# Mutating a minibinder against an IclR family regulator

An asparagine on one helix of the target, a bacterial IclR family transcriptional regulator, forms hydrogen bonds with both helices of an 87-residue minibinder.

Target: MSSEFKRVPAIDKCFAILDLFSRSTAPLGVSEISRQLQLNKSTVFQILHTLADLQVLEKGLDDKFTFGHRLYSLGIAAGEGSALIQTVHPHLVAINRKTTLSAFLGIRSGMDAVIIDKVDTAYDIKISSEIGMRIPLLAGAGGKALLAQLSDEELEQVLNGNRLKKYTASSCVNKSRYKKEVLLVRENGLAIDREEYIEGIIAYAVPLKTRKEKLQAAVWAVGLKRQLTEQQLPAVARYLREVGEQINHRFALNGGPGAAVCA

Starting binder: EKLFTDEQMAGHNERQIAHTRRQIPETEARIAAARAAVAREEARVGPGGESSELGRARFNLHRLERYLTRLRQSLREYEADLARLRQ

Backbone model:
Amino acid sequence: MSSEFKRVPAIDKCFAILDLFSRSTAPLGVSEISRQLQLNKSTVFQILHTLADLQVLEKGLDDKFTFGHRLYSLGIAAGEGSALIQTVHPHLVAINRKTTLSAFLGIRSGMDAVIIDKVDTAYDIKISSEIGMRIPLLAGAGGKALLAQLSDEELEQVLNGNRLKKYTASSCVNKSRYKKEVLLVRENGLAIDREEYIEGIIAYAVPLKTRKEKLQAAVWAVGLKRQLTEQQLPAVARYLREVGEQINHRFALNGGPGAAVCA
Amino acid sequence: EKLFTDEQMAGHNERQIAHTRRQIPETEARIAAARAAVAREEARVGPGGESSELGRARFNLHRLERYLTRLRQSLREYEADLARLRQ
Repeated sequence: MSSEFKRVPAIDKCFAILDLFSRSTAPLGVSEISRQLQLNKSTVFQILHTLADLQVLEKGLDDKFTFGHRLYSLGIAAGEGSALIQTVHPHLVAINRKTTLSAFLGIRSGMDAVIIDKVDTAYDIKISSEIGMRIPLLAGAGGKALLAQLSDEELEQVLNGNRLKKYTASSCVNKSRYKKEVLLVRENGLAIDREEYIEGIIAYAVPLKTRKEKLQAAVWAVGLKRQLTEQQLPAVARYLREVGEQINHRFALNGGPGAAVCA
Repeated sequence: EKLFTDEQMAGHNERQIAHTRRQIPETEARIAAARAAVAREEARVGPGGESSELGRARFNLHRLERYLTRLRQSLREYEADLARLRQ
């Protein structure tokens, strides 16, 4: 049986456009989208108006577009049945209880990770942690945990096709060294980020083995570097590996997070 | 091997309880505002009507209600953990 199929290029372009809306804080128009995605204006025009006709987008009076009501209702329906969130959430609470760190669940979306669940710490950190927040895939512990789940070929494609940005003085911008760190995550079951994405912040991330080809997920544990002593850092790492093993064991028994029977 | 002493964990749980108790009424207020926003948009579009603003308002209300449910569950868990540490 062939795993190949004929792609519909217009759908790929449609989702590239929708992804751009998800990263924007303001309505977008044809010219802005055409320029950012390097798509011709007629193609963008047709896709935007088709999506508006389908109520996925809404056209404003200034010829700019925002998300339409159909996308919101689809989002509600998608969120209602999330076995992934239900399985993982108690572990996020446990991480906070045992380590004092904030805990997040994220999934890969293109070149970003999207936070879909959270438990915040009471420490005076005001890290933006809203559901739907996007984190660059090539940043920090969570990105490494997600990248560790890729095949060697996919990992090479991601690294060759993108520049490593310097977010802090501690960021790794050397692709060969970054790749070695990702490969170590495969072996260790844990990524660690000491101020590589945000100064003063330490993060751990655990790749999740969801057993679903298109669902790449990870759990973050994040906090101020000063929240933990140097002696506590490896103990937290050991605990987080155990949490990852517990979650992954549940996925193995159930055939992944979507094995739960939903209405 | 313990990550933290019982005293450290009790202190942490007390801070988490206080934080979560503060978040609950804040979230309840946001839910009340979100319900009002849904009601305004329903009136504007009429029975069976749809709009991007109504869709957004409903999505926001749904998200806040789910968050409140999780806050209450987390509070119960922190309180139970603190009680165990003090036995």

All structures here are computed, and effects on binding are predicted from those models rather than measured. Each trial mutates the current lead, initially the starting binder. Residues belong to the binder unless marked as the target's.

## Trial 1: F59M and Y67H

On helix 2, F59 rests against target Y72, G75 and I76, while Y67 grazes target K118. What does replacing both do?

Prediction: The pair is predicted to be neutral, and the current lead stays. M59 meets target S73 instead, and H67 has no lasting partner. Contact changes elsewhere may offset those lost by the ring.

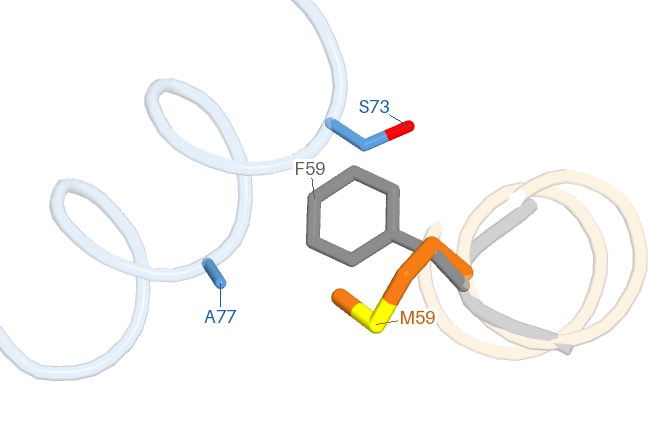
F59M with target S73 and A77, the old binder overlaid on the new pose (old side chain gray, new orange, target residues blue). The close-ups each come from a single predicted structure, whose polar contacts are dashed; the text follows the consensus of the predictions, so the two can differ.

## Trial 2: Q16F and S51L

Q16, on helix 1, hydrogen-bonds to target N96 and the backbone of target D120 and A122. Loop residue S51 brushes target E58 and H69. How do hydrophobic replacements fare?

Prediction: They are predicted to impair binding, and no reliable pose emerges. Phenylalanine cannot supply glutamine's side-chain hydrogen bonds, a plausible cause, though S51L may contribute.

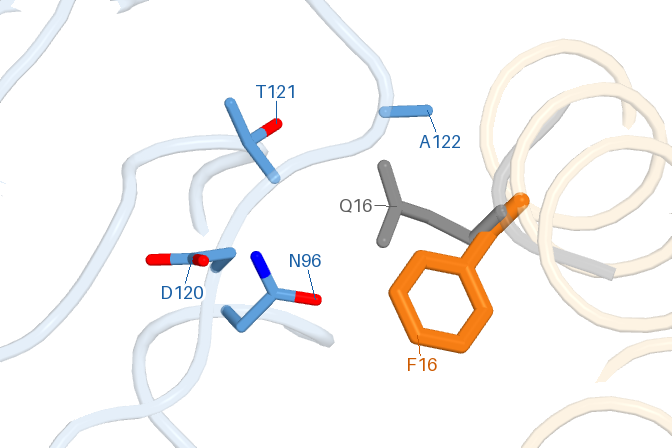
Q16F with target N96, D120, T121 and A122.

## Trial 3: M9V and Y78L

M9, on helix 1, touches target K98. Y78, on helix 2, hydrogen-bonds to target N96 and leans on target R97. What follows from smaller, branched side chains?

Prediction: The result is a predicted loss. The pose is uncertain, so shorter reach and the missing hydroxyl are only possible explanations.

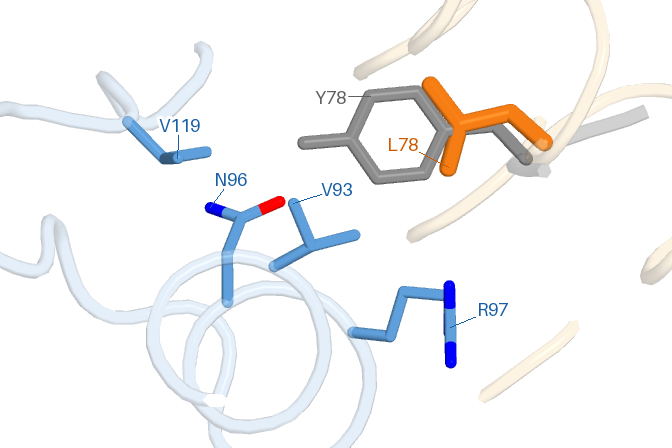
Y78L with target V93, N96, R97 and V119.

## Trial 4: R15W and R56Q

R15, on helix 1, skims target A122 and Y123. R56, on helix 2, lies against target Y72 and hydrogen-bonds to it. What happens without these arginines?

Prediction: The mutations are predicted to destabilize the complex, with no dependable pose to inspect. Arginine's flat, charged tip suits aromatic rings, so its removal beside target Y72 may matter.

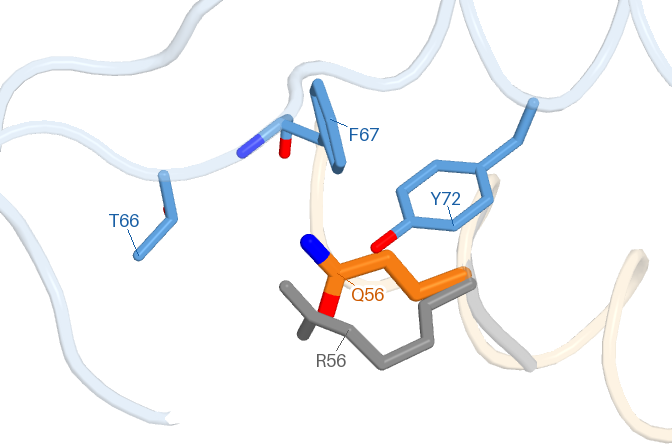
R56Q overlaid on the earlier pose, with target T66, F67 and Y72.

## Trial 5: H12T and H19M

On helix 1, H12 hydrogen-bonds to the backbone of target N96 and touches target R97 and T100. H19 meets target A122. What does exchanging both histidines do?

Prediction: It is predicted to be deleterious. The binder cannot be placed with confidence, but threonine may be too short to reach H12's partners.

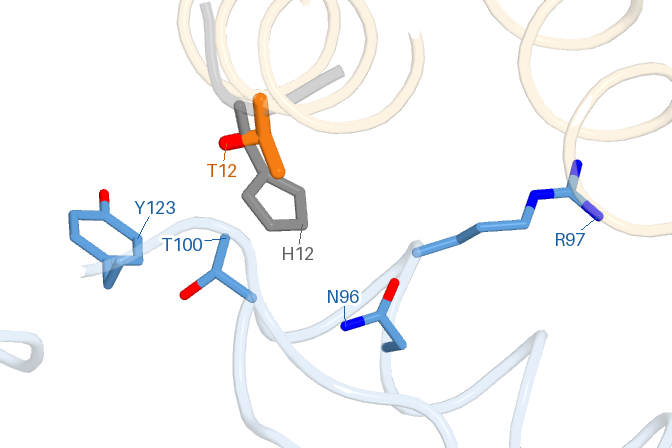
H12T with target N96, R97, T100 and Y123.

## Trial 6: S52G and D81E

At opposite ends of helix 2, S52 hydrogen-bonds to target E58 and the backbone of target F67, and D81 forms a salt bridge with target R97. What if one shrinks and the other lengthens?

Prediction: A predicted gain brings both into the current lead. G52 retains a backbone hydrogen bond to target E58. E81 keeps the salt bridge and now lies along target R97, while Y78 settles against target V93 and N96. Glutamate's reach may help seat the helix, although neither mutation is tested alone.

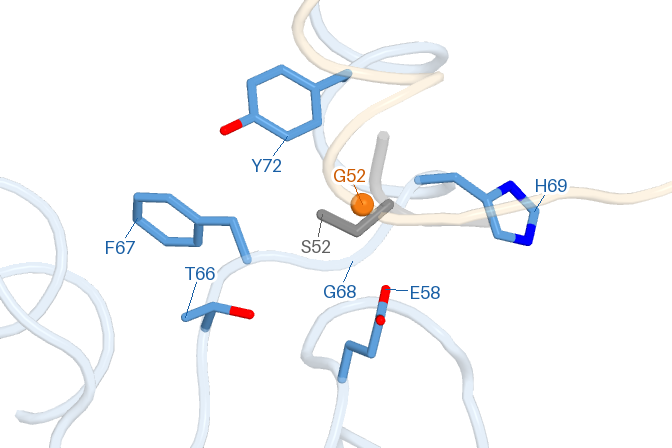
S52G with target E58, F67, H69 and Y72.

## Trial 7: G52L and S74W

G52 holds target E58 through its backbone, and S74, further along helix 2, lightly touches target H89 and V93. What does added bulk do?

Prediction: It is predicted to impair binding. L52 reaches target G68 and Y72, and W74 meets target V119, but Q16 loses its hydrogen bond to target N96. The larger side chains may nudge the binder away from existing polar contacts.

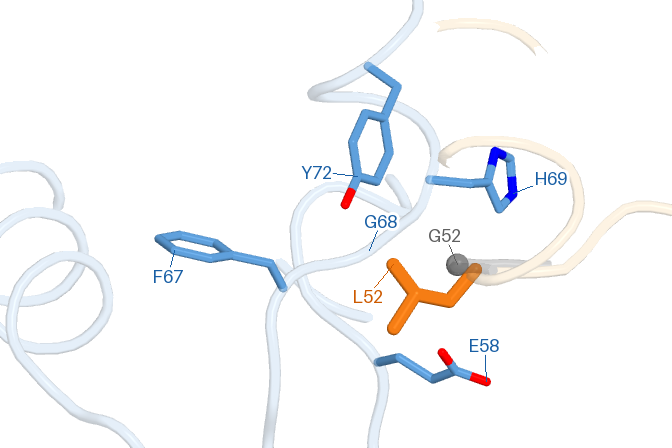
G52L with target E58, G68 and Y72.

## Trial 8: R58V and E77M

On helix 2, R58 grazes target I76, while E77 touches target V93 and forms a salt bridge with target R97. What comes of trading both charges for nonpolar groups?

Prediction: The predicted gain is large, and both mutations are carried forward. V58 sits against target I76, M77 covers target P90 and V93, and E50 adds a hydrogen bond to target H69. Matching these nonpolar patches probably outweighs the lost salt bridge, though each mutation's share is unknown.

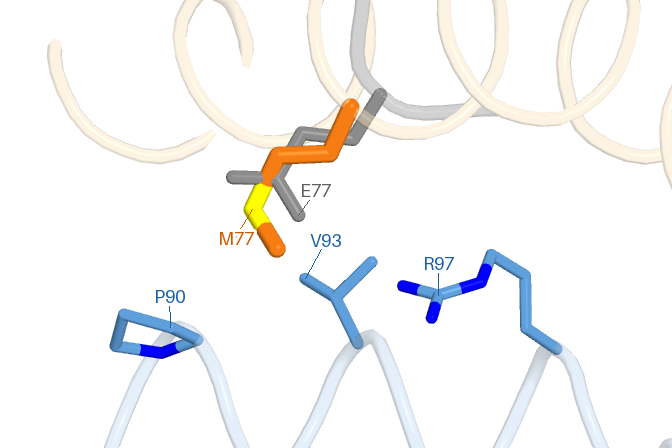
E77M with target P90, V93 and R97.

## Trial 9: H62R and M77D

H62, on helix 2, contacts target I76 and hydrogen-bonds to target E80. M77 lies over target P90 and V93. How do charged replacements compare?

Prediction: They are predicted to be strongly deleterious. R62 keeps target I76 but lacks the hydrogen bond, and D77 hardly reaches target V93. A short carboxylate probably suits that nonpolar patch poorly.

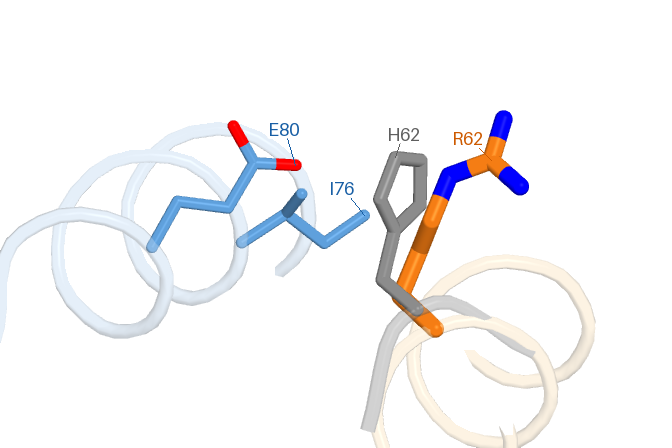
H62R with target I76 and E80.

## Trial 10: H19E, S51L and R56Y

H19 touches target A122, S51 skims target E58 and H69, and R56 hydrogen-bonds to target Y72. What happens when helix 1, the loop and helix 2 change together?

Prediction: A large predicted loss follows. E19 still meets target A122, L51 has no consistent partner, and Y56 leaves target Y72, merely brushing the target's R70 and S73. Losing that tyrosine contact may contribute, as may looser packing around Q16.

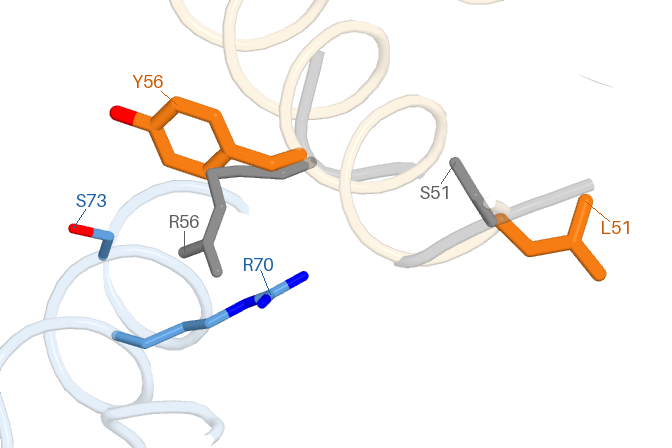
R56Y and S51L with target R70 and S73, the old binder overlaid on the new pose.

## Trial 11: F4E and R70Y

Loop residue F4 nestles against target T99, T100 and Q232. R70, on helix 2, contacts target I85 and H89 and forms a salt bridge with target D117. What is the effect of replacing both?

Prediction: The pair is predicted to destabilize the complex greatly, and the pose is unreliable. Chemistry suggests two costs: tyrosine cannot form the salt bridge, and glutamate puts a charge where a nonpolar ring sat.

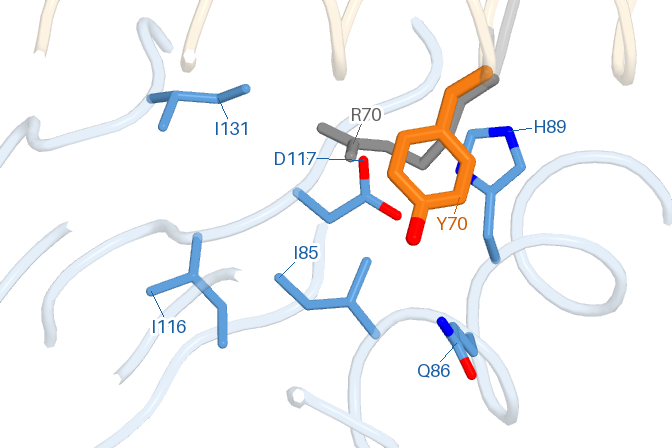
R70Y with target I85, H89 and D117.

## Trial 12: E1D, Q16A and M77F

Terminal E1 pairs with the charge of target R238, Q16 hydrogen-bonds to target N96, D120 and A122, and M77 covers target P90 and V93. What do two truncations and a ring do?

Prediction: They are predicted to impair binding severely. D1 and A16 make no persistent contacts, and F77 shifts to target R97. Losing Q16's network is a likely cost, consistent with trial 2, and a rigid ring may fit less well than flexible methionine.

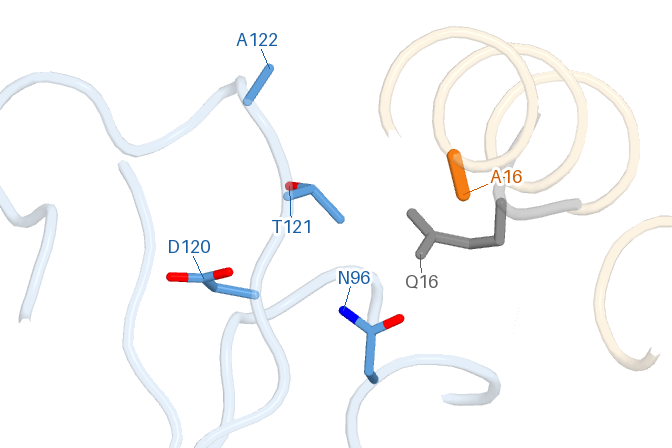
Q16A with target N96, D120, T121 and A122.

## Trial 13: P25A, E28Q and R63M

P25 and E28, on helix 1, have no regular target partners, and R63, on helix 2, only grazes target I131. Does changing them matter?

Prediction: The trio is predicted to be beneficial and joins the current lead. None of the new side chains steadily touches the target. Elsewhere, R30 gains a salt bridge with target E130, L3 meets target Q232, and E1 loses its bridge. Direct contacts do not explain the gain, but removing proline may regularize helix 1.

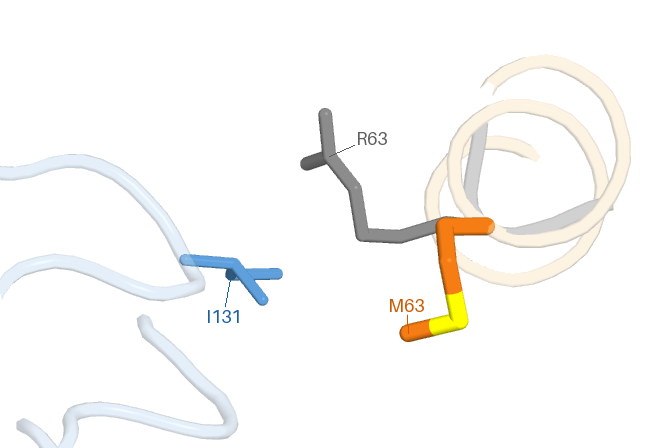
R63M with target I131.

## Trial 14: G55A and R70M

On helix 2, G55 skims target H69 and Y72, while R70 spans target I85, H89 and D117. How do two nonpolar substitutions fare?

Prediction: The predicted loss is large. A55 fits against target H69 and Y72, but M70 retains only target H89. The salt bridge to target D117 disappears, as do the links from Q23 and R30 to target D120 and E130. Together with trial 11, this suggests that R70's charge matters.

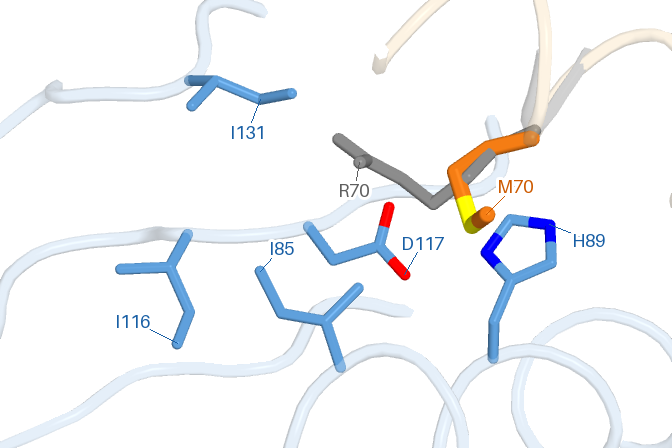
R70M with target I85, H89 and D117.

## Trial 15: F59L and Y67D

F59 covers target Y72, G75 and I76, and Y67 now rests on target K118 and I131. What does this pair of helix 2 replacements do?

Prediction: It is predicted to be strongly deleterious. L59 loses target G75, D67 has no stable contact, and Q23 and R30 lose their polar links. Since methionine and histidine are tolerated here in trial 1, albeit in an earlier design, aspartate's charge near target I131 is a reasonable suspect.

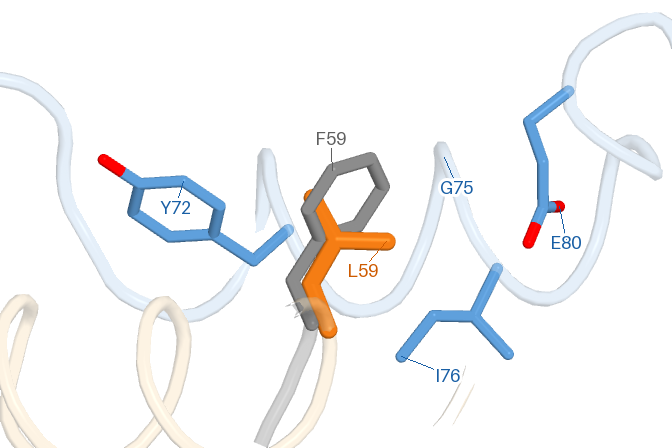
F59L with target Y72, G75, I76 and E80.

## Trial 16: R66Y and Y78N

On helix 2, R66 hydrogen-bonds to the backbone of target G79. Y78 contacts target V93, N96 and R97. What if one tyrosine is added and another removed?

Prediction: The exchange is predicted to be neutral and is not kept. Y66 lies against target G79 and E80, hydrogen-bonding to the latter's backbone, while N78 only brushes target V93 and R97. Gains at one site may balance losses at the other.

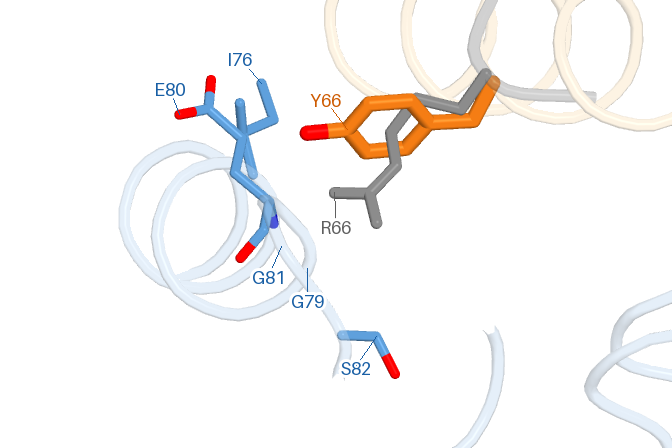
R66Y with target I76, G79 and E80.

## Trial 17: Q23I and R56I

Q23, on helix 1, hydrogen-bonds to target D120, and R56 leans on target Y72. What does isoleucine do at both positions?

Prediction: It is predicted to destabilize the complex. I56 still touches target Y72, but I23 has no lasting partner, R30 loses its salt bridge, and F59 leaves target G75. The missing polar links plausibly contribute.

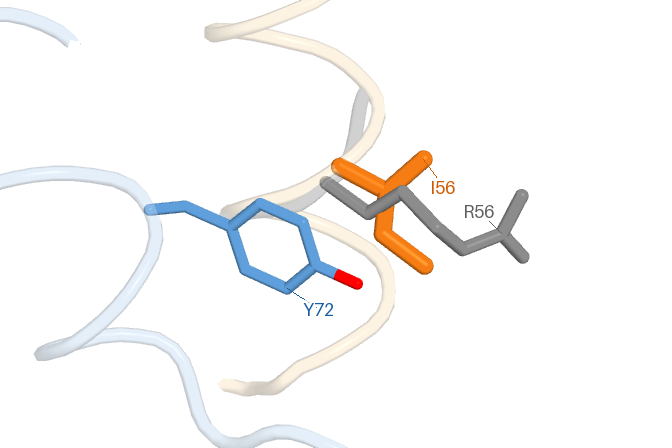
R56I with target Y72.

## The final design

The best design comes from trial 13. It carries P25A, E28Q, S52G, R58V, R63M, E77M and D81E, with a confidently modelled interface and a large predicted gain over the start.

Final binder: EKLFTDEQMAGHNERQIAHTRRQIAETQARIAAARAAVAREEARVGPGGESGELGRAVFNLHMLERYLTRLRQSLRMYEAELARLRQ

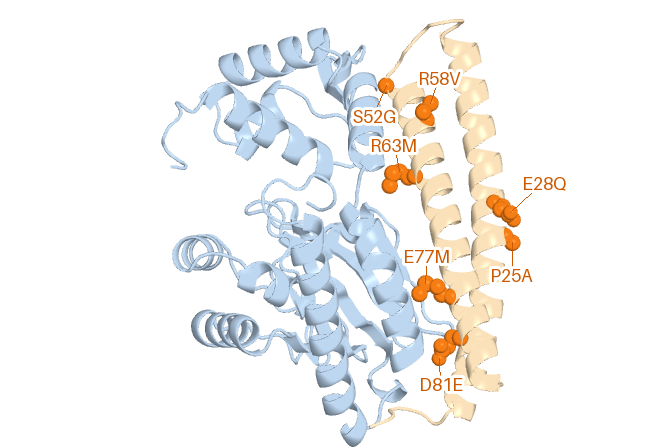
The final complex, with the target pale blue, the binder pale orange and side chains that differ from the start as orange spheres.

## What this target wants

Because the mutations come in groups, preferences at single positions are inferences. On helix 1, the predictions favor hydrogen-bonding side chains: H12 and Q16 around target N96, and Q23 at target D120. Ahead of that helix, L3 and F4 provide nonpolar packing around target T99.

On helix 2, they favor a long, positive side chain at 70 for target D117, flexible methionine at 77 for target P90 and V93, and a small hydrophobe at 58 for target I76. They also support keeping R56 beside target Y72, H62 beside target E80, and the combination of G52 and E81.

The predictions disfavor acids at 67 and 77, added bulk at 52 and 74 together, and nonpolar replacements for Q16 or R70.